Substitutions in a minibinder for a putative pre-16S rRNA nuclease

How can a small protein grip a surface that is partly oily and partly charged? The site on this target, a putative pre-16S rRNA nuclease from the Terrabacteria group, mixes strands and helices, with arginines and glutamates close to nonpolar side chains. A binder has to cover that surface while compensating any polar groups it cuts off from water.

The target sequence, possibly one domain of the protein: MRVLAVDVGSVRTGLAISDELGILASPLPALHRTESIRKDARAIAETADRLKAERIVVGLPVGLDGTEGPAATMAREMAERISRYTRIPVVLHDERWTTVEAAERLREAGLDSRRARRVVDSQAAAVLLESYLETARQITPEDAGAP

The starting binder, 79 residues long: QSRKEQFAELGNMVKIEDGRLQIKFTNIIVIPGYDEEELDSMSDKEIAEMLKNLEEFFESQLTKKDKKELNEIIEKLSQ

Modelled complex:
């Protein structure tokens, strides 16, 4: 299952794509935000269609106490707008607990790698995608022991 | 009775938000791309089948509670 992850920012939209098995997450070049959320949403939907994504995952940045600020409002609006331009299901992924753990793991890997600093714009989308793929994959007893 | 009103009577999981179908699961929110006009034109049976298909598509991401609540909604629509 190929998944496109979308991290909505104020200046840029971070993107990441999985392989067709939904195992590995790879960052993509970020998109610049325009003055039109509709144009931004259409560009994301077209990207998903071109890459043959089967799901579009939009990060929902919720505070640990469950509160939603302007970033969450923007993410919700973007997800709704994307859904108007494609039949690919759009998913809002709540990352409160998994975001902290996944971000820490990627932060540790990224801080130890100079190459990771150069992909900062889409690193959040890759973290989001890895978190989503982890929750979408059922873990069997054999898989629980594997790396 | 509109679909918006019907879904509101069935609980908080399935609703129409900003004119589009939204399904709130424990860990994810799914927006499958159905608008309010399309939903109003569908039969209860068609909506129940659509919800069953979404359950299968997202099965690995649904808790037992999510599956139970969604199946209760599907059953009510199938009556």
């Amino acid at each position: 299952m190929r998944v496109l992850a979308v991290d909505v920012g104020s200046v840029r939209t971070g993107l990441a794509i999985s392989d067709e098995l939904g195992i590995l997450a790879s960052p993509l070049p970020a998109l610049h935000r325009t003055e039109s959320i509709r144009k931004d949403a259409r560009a994301i939907a077209e990207t998903a269609d071109r890459l043959k994504a089967e799901r579009i995952v939009v990060g929902l940045p919720v505070g640990l106490d469950g509160t939603e600020g302007p970033a969450a409002t923007m993410a919700r609006e973007m997800a709704e707008r994307i859904s108007r331009y494609t039949r690919i299901p759009v998913v809002l992924h709540d990352e409160r607990w998994t975001t902290v753990e996944a971000a820490e793991r990627l932060r540790e890997a990224g801080l130890d790698s100079r190459r990771a600093r150069r992909v900062v714009d889409s690193q959040a989308a890759a973290v989001l995608l890895e978190s989503y793929l982890e929750t979408a994959r059922q873990i069997t007893p054999e898989d629980a022991g594997a790396p | 009775q509109s679909r918006k009103e019907q879904f509101a009577e069935l609980g908080n999981m399935v609703k129409i938000e900003d004119g589009r179908l939204q399904i709130k699961f424990t860990n994810i929110i799914v927006i499958p791309g159905y608008d309010e006009e399309e939903l109003d034109s569908m039969s209860d049976k068609e909506i129940a089948e659509m919800l069953k298909n979404l359950e299968e598509f997202f099965e690995s991401q649904l808790t037992k509670k999510d599956k139970k609540e969604l199946n209760e909604i599907i059953e009510k629509l199938s009556q």

All structures and effects here come from computation, and none has been confirmed by experiment. Each mutant is compared with the parent, meaning the best design up to that point. Substitutions are always in the binder.

What does R20H+N27S+S60M do? Binder R20 lies against target E80 and R84 and hydrogen-bonds to S83. Binder N27 grazes target L92, H93 and D94, while S60 hydrogen-bonds to the backbone of target A136. The predicted effect is strongly negative. No reliable complex emerges, so losing the polar contacts of R20 or S60 is only a possible cause.

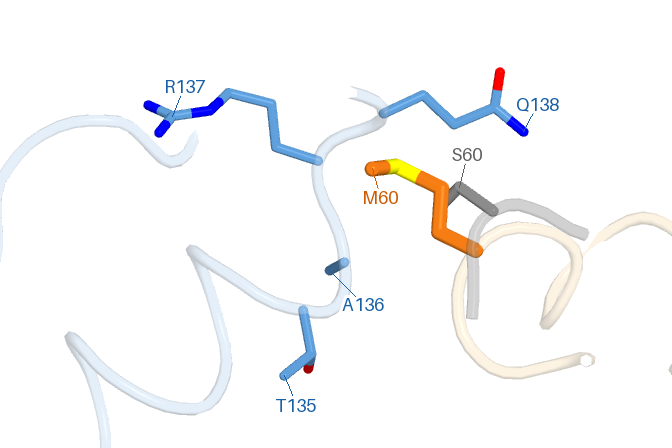
S60M overlaid on the parent's pose near T135, A136, R137 and Q138, with the old side chain gray, the new one orange and target residues blue. Each close-up shows one of several predicted models, with close polar atoms joined by dashes; the text counts only contacts that most of the models share.

How does Q22M+Y34E fare? Binder Q22 only brushes target R76, and Y34 only brushes target R87. The mutant scores far below the parent. Its placement on the target is uncertain, and such faint original contacts do not explain why.

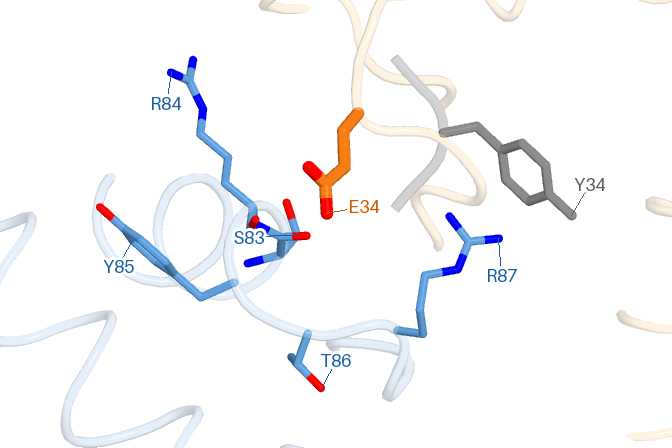
Y34E overlaid on the parent's pose near target S83, R84 and R87.

What about D18R+I31V+Q61A? Binder D18 sits at the fringe of target E80 and R84. I31 rests on target A79 and pairs its backbone with V90, while Q61 lies against target Y132 and A136 and hydrogen-bonds to R55, Y132 and T135. This mutant is predicted to bind much worse, with no dependable pose. Shortening two interface side chains and adding positive charge near target R84 could each contribute.

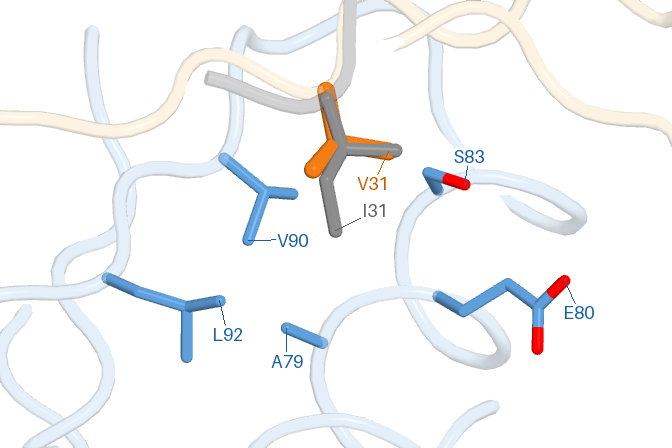
I31V with target A79, S83, V90 and L92.

What follows from N27V+V30M? Binder N27 skims target L92 to D94, and V30 skims target V90 and V91. The pair is predicted to weaken binding greatly. The binder cannot be placed with confidence, and the light contacts being replaced offer no clear reason.

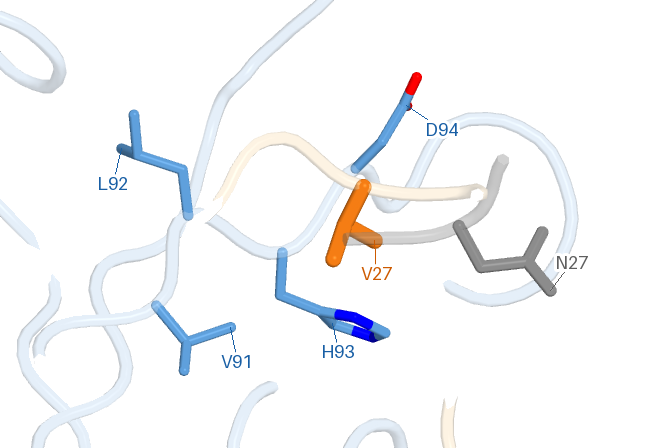
N27V overlaid on the parent's pose beside target L92, H93 and D94.

What happens with F57E? Binder F57 leans on target R55 and also hydrogen-bonds to it through the backbone. The predicted effect is positive, and this mutant becomes the parent. E57 keeps the backbone bond but gives up the ring's packing, while binder I31 gains contact with target L92. A negative side chain may suit the neighborhood of the arginine, although no salt bridge is evident in this model.

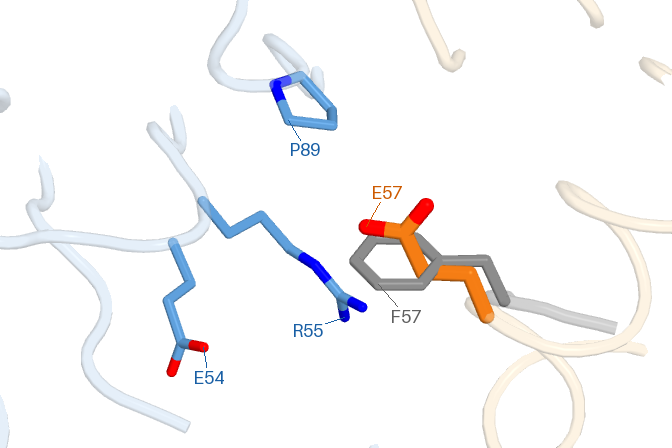
F57E with target E54, R55 and P89.

Where does N27T+S60Y+Q61L lead? Binder N27 now touches target I139, and S60 bonds to the backbone of target A136. Q61 hydrogen-bonds to target R55 and Y132 and lies against Y132 and A136. The mutant scores far below the parent and has no trustworthy pose. Leucine cannot make side-chain hydrogen bonds and tyrosine needs much more room than serine, but neither is tested separately.

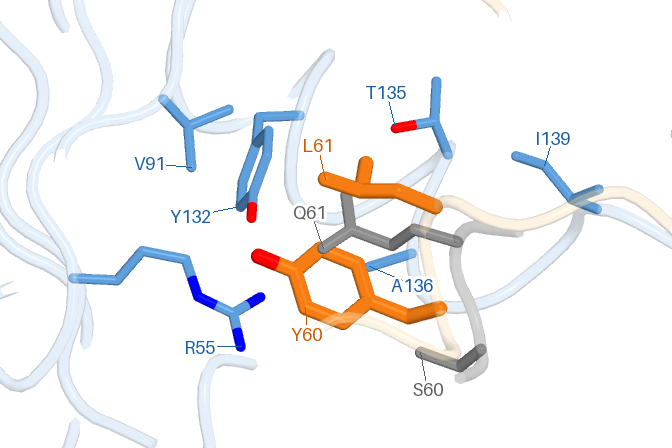
Q61L and S60Y overlaid on the parent's pose near target R55, Y132 and A136.

What is the effect of Q61W+K65E? Binder Q61 has those same contacts with target R55, Y132 and A136, whereas K65 has no lasting contact. The pair is predicted to strengthen binding, and both substitutions are carried forward.

W61 spreads over target Y132, T135 and A136 and hydrogen-bonds to the backbone of Y132. Binder N27 gains contact with target T135, and I28 with target Y132, while E65 stays clear. Tryptophan's broad ring and donor NH offer a plausible explanation, though a contribution from K65E cannot be excluded.

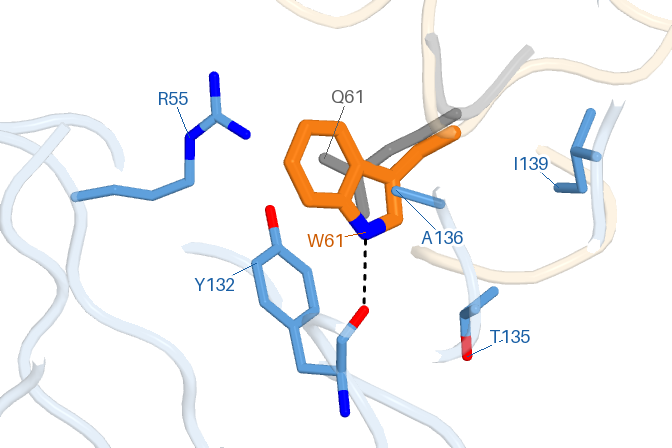
Q61W with target R55, Y132, T135 and A136.

How does I31R+E57L+L62V compare? Binder I31 nestles against target A79 and V90 and pairs with the V90 backbone. E57 has a backbone bond and, in this parent, a salt bridge to target R55, while L62 grazes target I139. The predicted effect is heavily negative, and the docking is unresolved. Putting a charge in a nonpolar spot and removing the salt bridge are both possible causes.

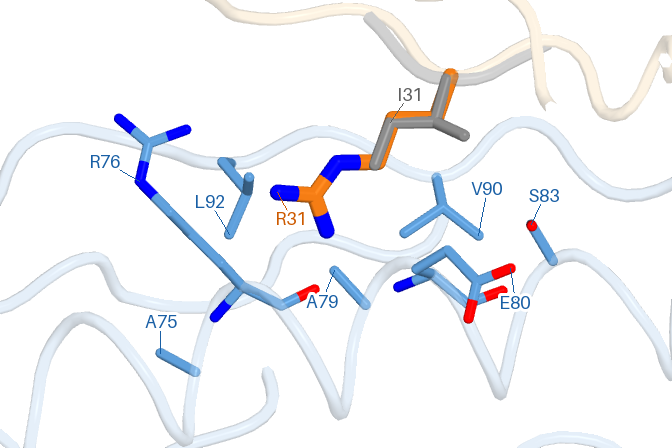
I31R overlaid on the parent's pose near target A79, V90 and L92.

What comes of D18N+I28Q+S60N? Binder D18 lightly touches target E80 and R84, I28 lies against target V91 and Y132, and S60 now rests on target A136. The mutant scores above the parent and replaces it, with all three substitutions retained.

N18 remains peripheral. Q28 keeps the contact with target V91 and hydrogen-bonds to Y132, while N60 touches target A136 and T140 and has a backbone hydrogen bond with T140. Binder W61 now also reaches target M1 and R55, though N27 loses target T135. The added polar contacts may explain the gain, but no single substitution can be credited.

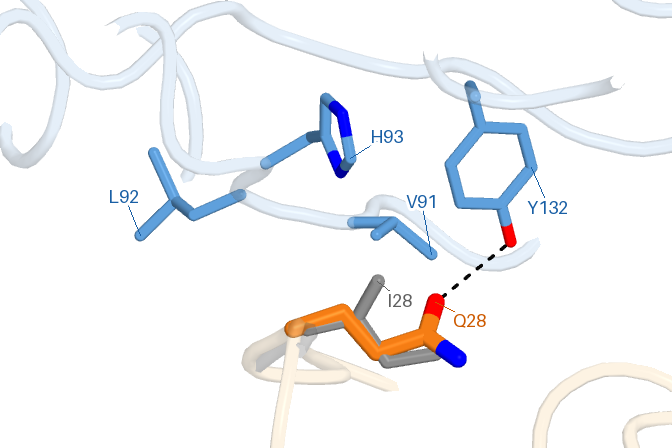
I28Q with target V91, L92, H93 and Y132.

What does K24P+P32L+W61E bring? Binder K24 and P32 make no stable contact, whereas W61 covers target M1, R55, Y132, T135 and A136 and bonds to the Y132 backbone. This mutant is predicted to bind far worse.

E61 forms a salt bridge with target R55 and a hydrogen bond with Y132. P24 stays clear, L32 meets target P89, and binder G33, Y34 and E38 engage target R87. However, binder R20 loses its bond to target S83, and I31 loses its packing against target V90. The new contacts seem not to repay these losses and that of the ring.

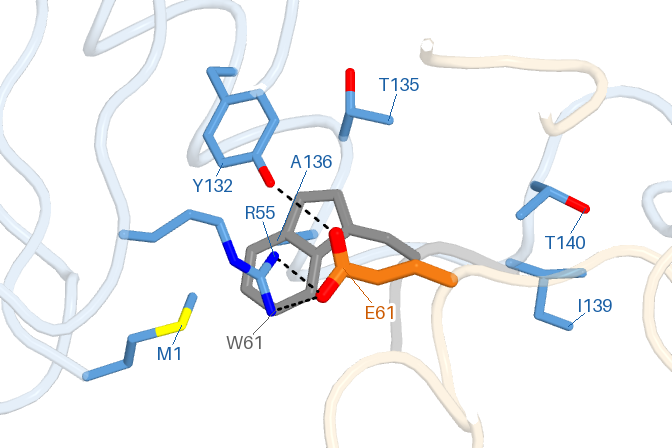
W61E with target M1, R55, Y132, T135 and A136.

And W61E alone? It replaces the same ring spanning target M1, R55 and the helix around Y132. The predicted effect is large and negative. E61 bridges to target R55, bonds to Y132 and touches A136, but covers less surface, and binder Q28 loses its bond to target Y132. This substitution suffices for a large drop, suggesting that broad packing matters more here than charge pairing.

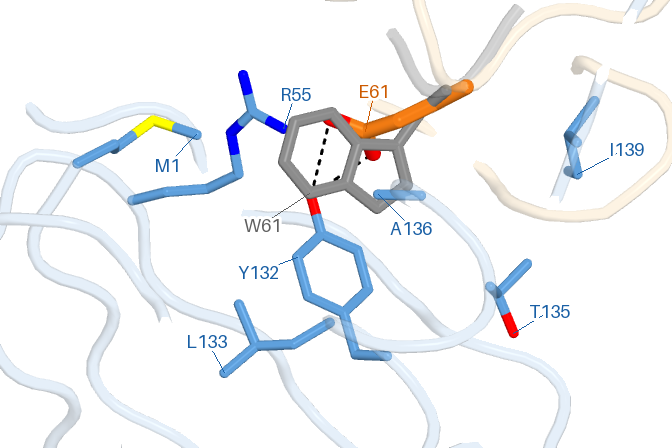
W61E with target R55, Y132, T135 and A136.

What happens in I29T+I47V+W61E? Besides the ring at 61, this changes binder I29, which lies against target L92 and pairs with its backbone, and I47, which is off the interface. The mutant scores far below the parent. T29 keeps the backbone bond without the packing, V47 stays clear, and I31 gains target S83. E61 repeats its contacts and Q28 again loses its bond to target Y132, so W61E could account for the drop.

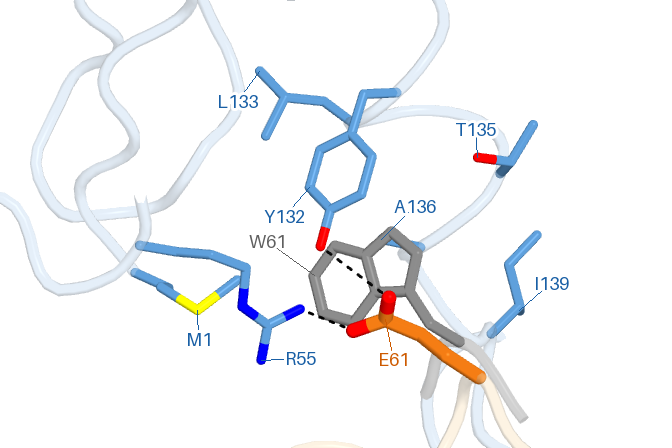
W61E near target M1, R55 and Y132.

How about I29T+L54I+W61E? Binder I29 adjoins target L92, W61 covers the patch around target Y132, and L54 has no persistent contact. The combination is predicted to weaken binding sharply. T29 retains both bond and packing with target L92, and I54 stays clear. E61 again bridges to target R55, while binder E57 loses its backbone bond to that arginine. The missing ring remains the likeliest cause.

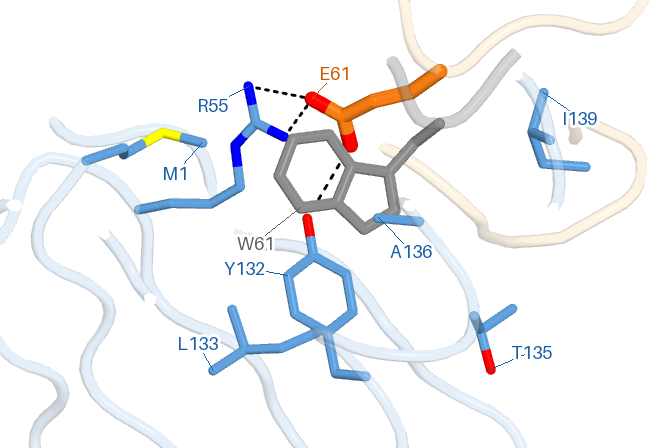
W61E beside target R55, Y132 and A136.

What does I29T+W61E give? The side chains replaced are those against target L92 and the Y132 patch. Once more the mutant is predicted to bind much worse. T29 keeps its contacts, and E61 bonds to target R55 and Y132. Binder Q28 and E57 lose their hydrogen bonds, I31 loses packing with target V90, and binder K24 approaches the like-charged target R76. Since W61E is so costly alone, the effect of threonine cannot be judged.

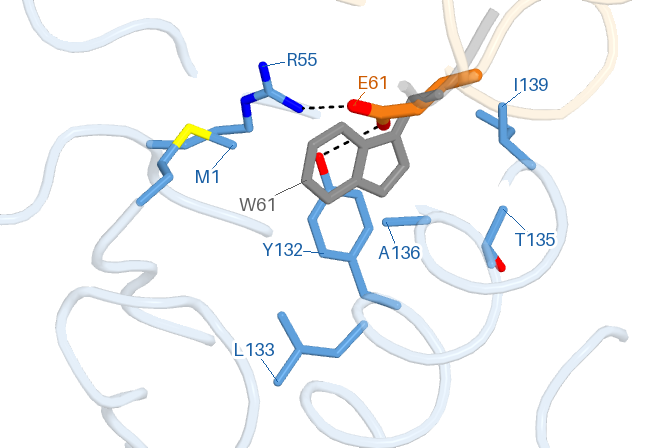
W61E with target R55, Y132 and T135.

What is the result of I31Q? Binder I31 fits against target A79 and V90 and pairs with the V90 backbone. The predicted effect is strongly negative. Q31 preserves the backbone bond but loses both side-chain contacts. A polar amide is probably a poor match for these small nonpolar residues.

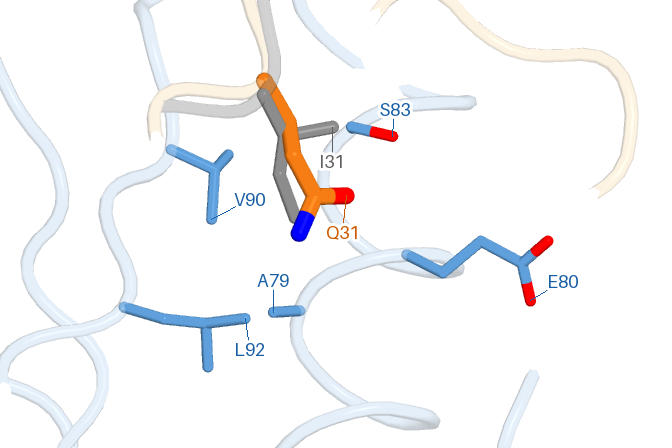
I31Q with target A79, V90 and L92.

How does L54I+W61E turn out? Binder L54 makes no regular contact, while W61 spans the patch around target Y132. The mutant scores far below the parent. I54 remains off the interface, E61 contacts target R55, Y132 and A136, and Q28 loses its bond to target Y132, mirroring W61E alone.

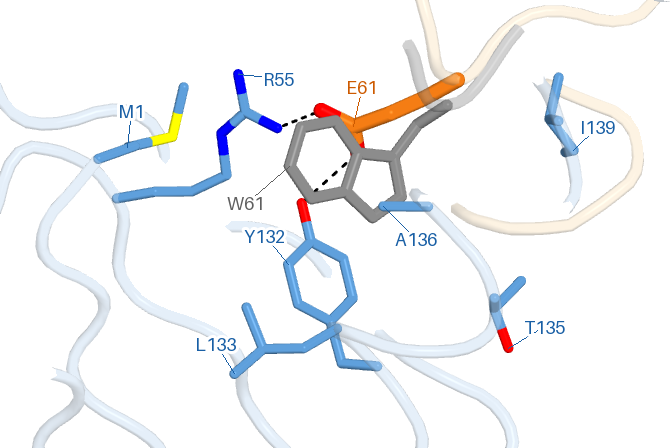
W61E near target R55, Y132 and A136.

What does Q28Y change? Binder Q28 rests against target V91 and hydrogen-bonds to Y132. The substitution is predicted to weaken binding severely, leaving no credible pose. Isoleucine and glutamine both sit here in docked designs, so the larger, rigid ring may not fit.

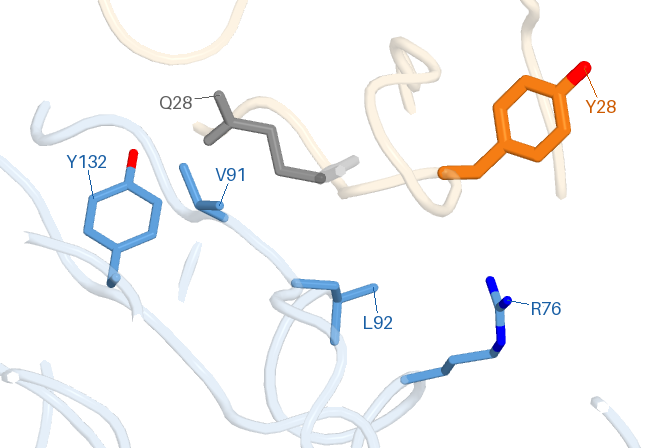
Q28Y overlaid on the parent's pose near target V91, L92 and Y132.

What about L54I by itself? Binder L54 has no sustained contact with the target. The predicted effect is about neutral, and the parent is kept. I54 also stays clear, suggesting that it adds little to the losses seen alongside W61E.

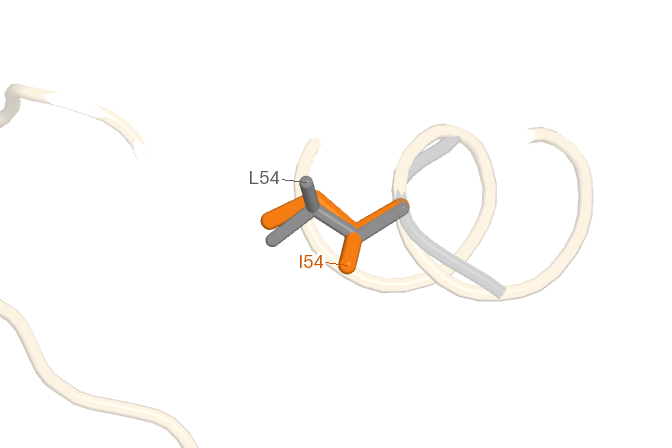
L54I, with no target residue close enough to be drawn.

And I31V by itself? Binder I31 touches target A79 and V90, with a backbone bond to the latter. The mutant is predicted to bind far worse. V31 keeps both bond and packing at target V90 but no longer reaches A79. Glutamine loses that contact too, so the position seems to need a side chain that is both nonpolar and long enough.

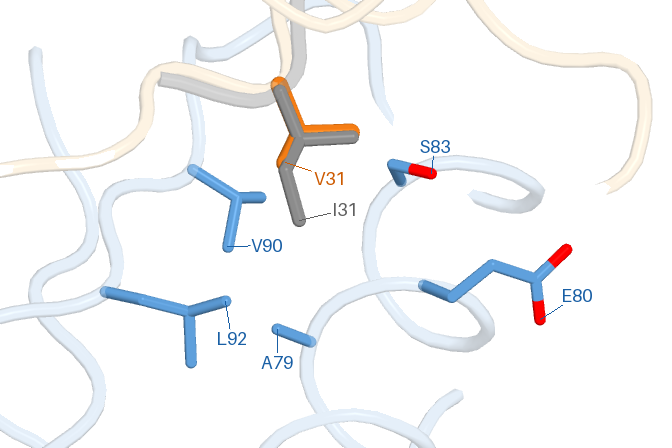
I31V beside target A79 and V90.

The best design overall carries D18N+I28Q+F57E+S60N+Q61W+K65E. It is predicted to bind far better than the starting binder, and its interface is modelled with confidence.

Its sequence: QSRKEQFAELGNMVKIENGRLQIKFTNQIVIPGYDEEELDSMSDKEIAEMLKNLEEEFENWLTKEDKKELNEIIEKLSQ

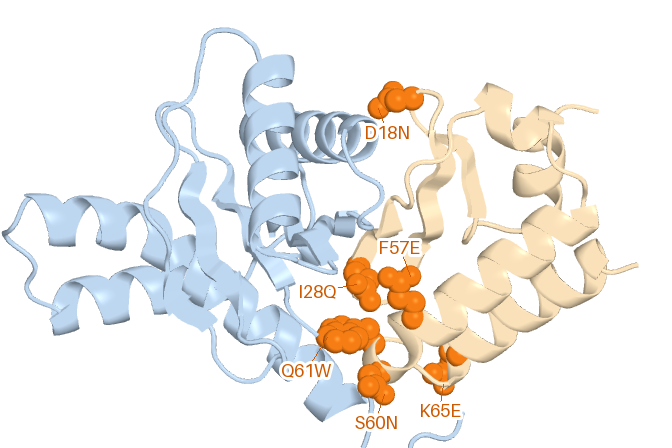
The final complex, with the target pale blue, the binder pale orange and side chains that differ from the start as orange spheres.

What does this target want from a binder? The predictions favor a strand whose backbone pairs with target L92 and V90 through binder positions 29 and 31, with isoleucine at 31 reaching target A79. They also favor tryptophan at 61, covering target M1, R55, Y132, T135 and A136 and bonding to the Y132 backbone.

Around these, the predictions prefer glutamate to phenylalanine at 57, beside target R55. The best design has glutamine at 28 bonding to target Y132 and asparagine at 60 reaching target T140, though these gain only as part of a group. Binder R20, against target E80, S83 and R84, and F58, against target R55 and V91, complete the modelled interface without being tested alone. The predictions argue against shortening position 31 or making it polar, placing tyrosine at 28, and trading the ring at 61 for glutamate, even though that buys a salt bridge.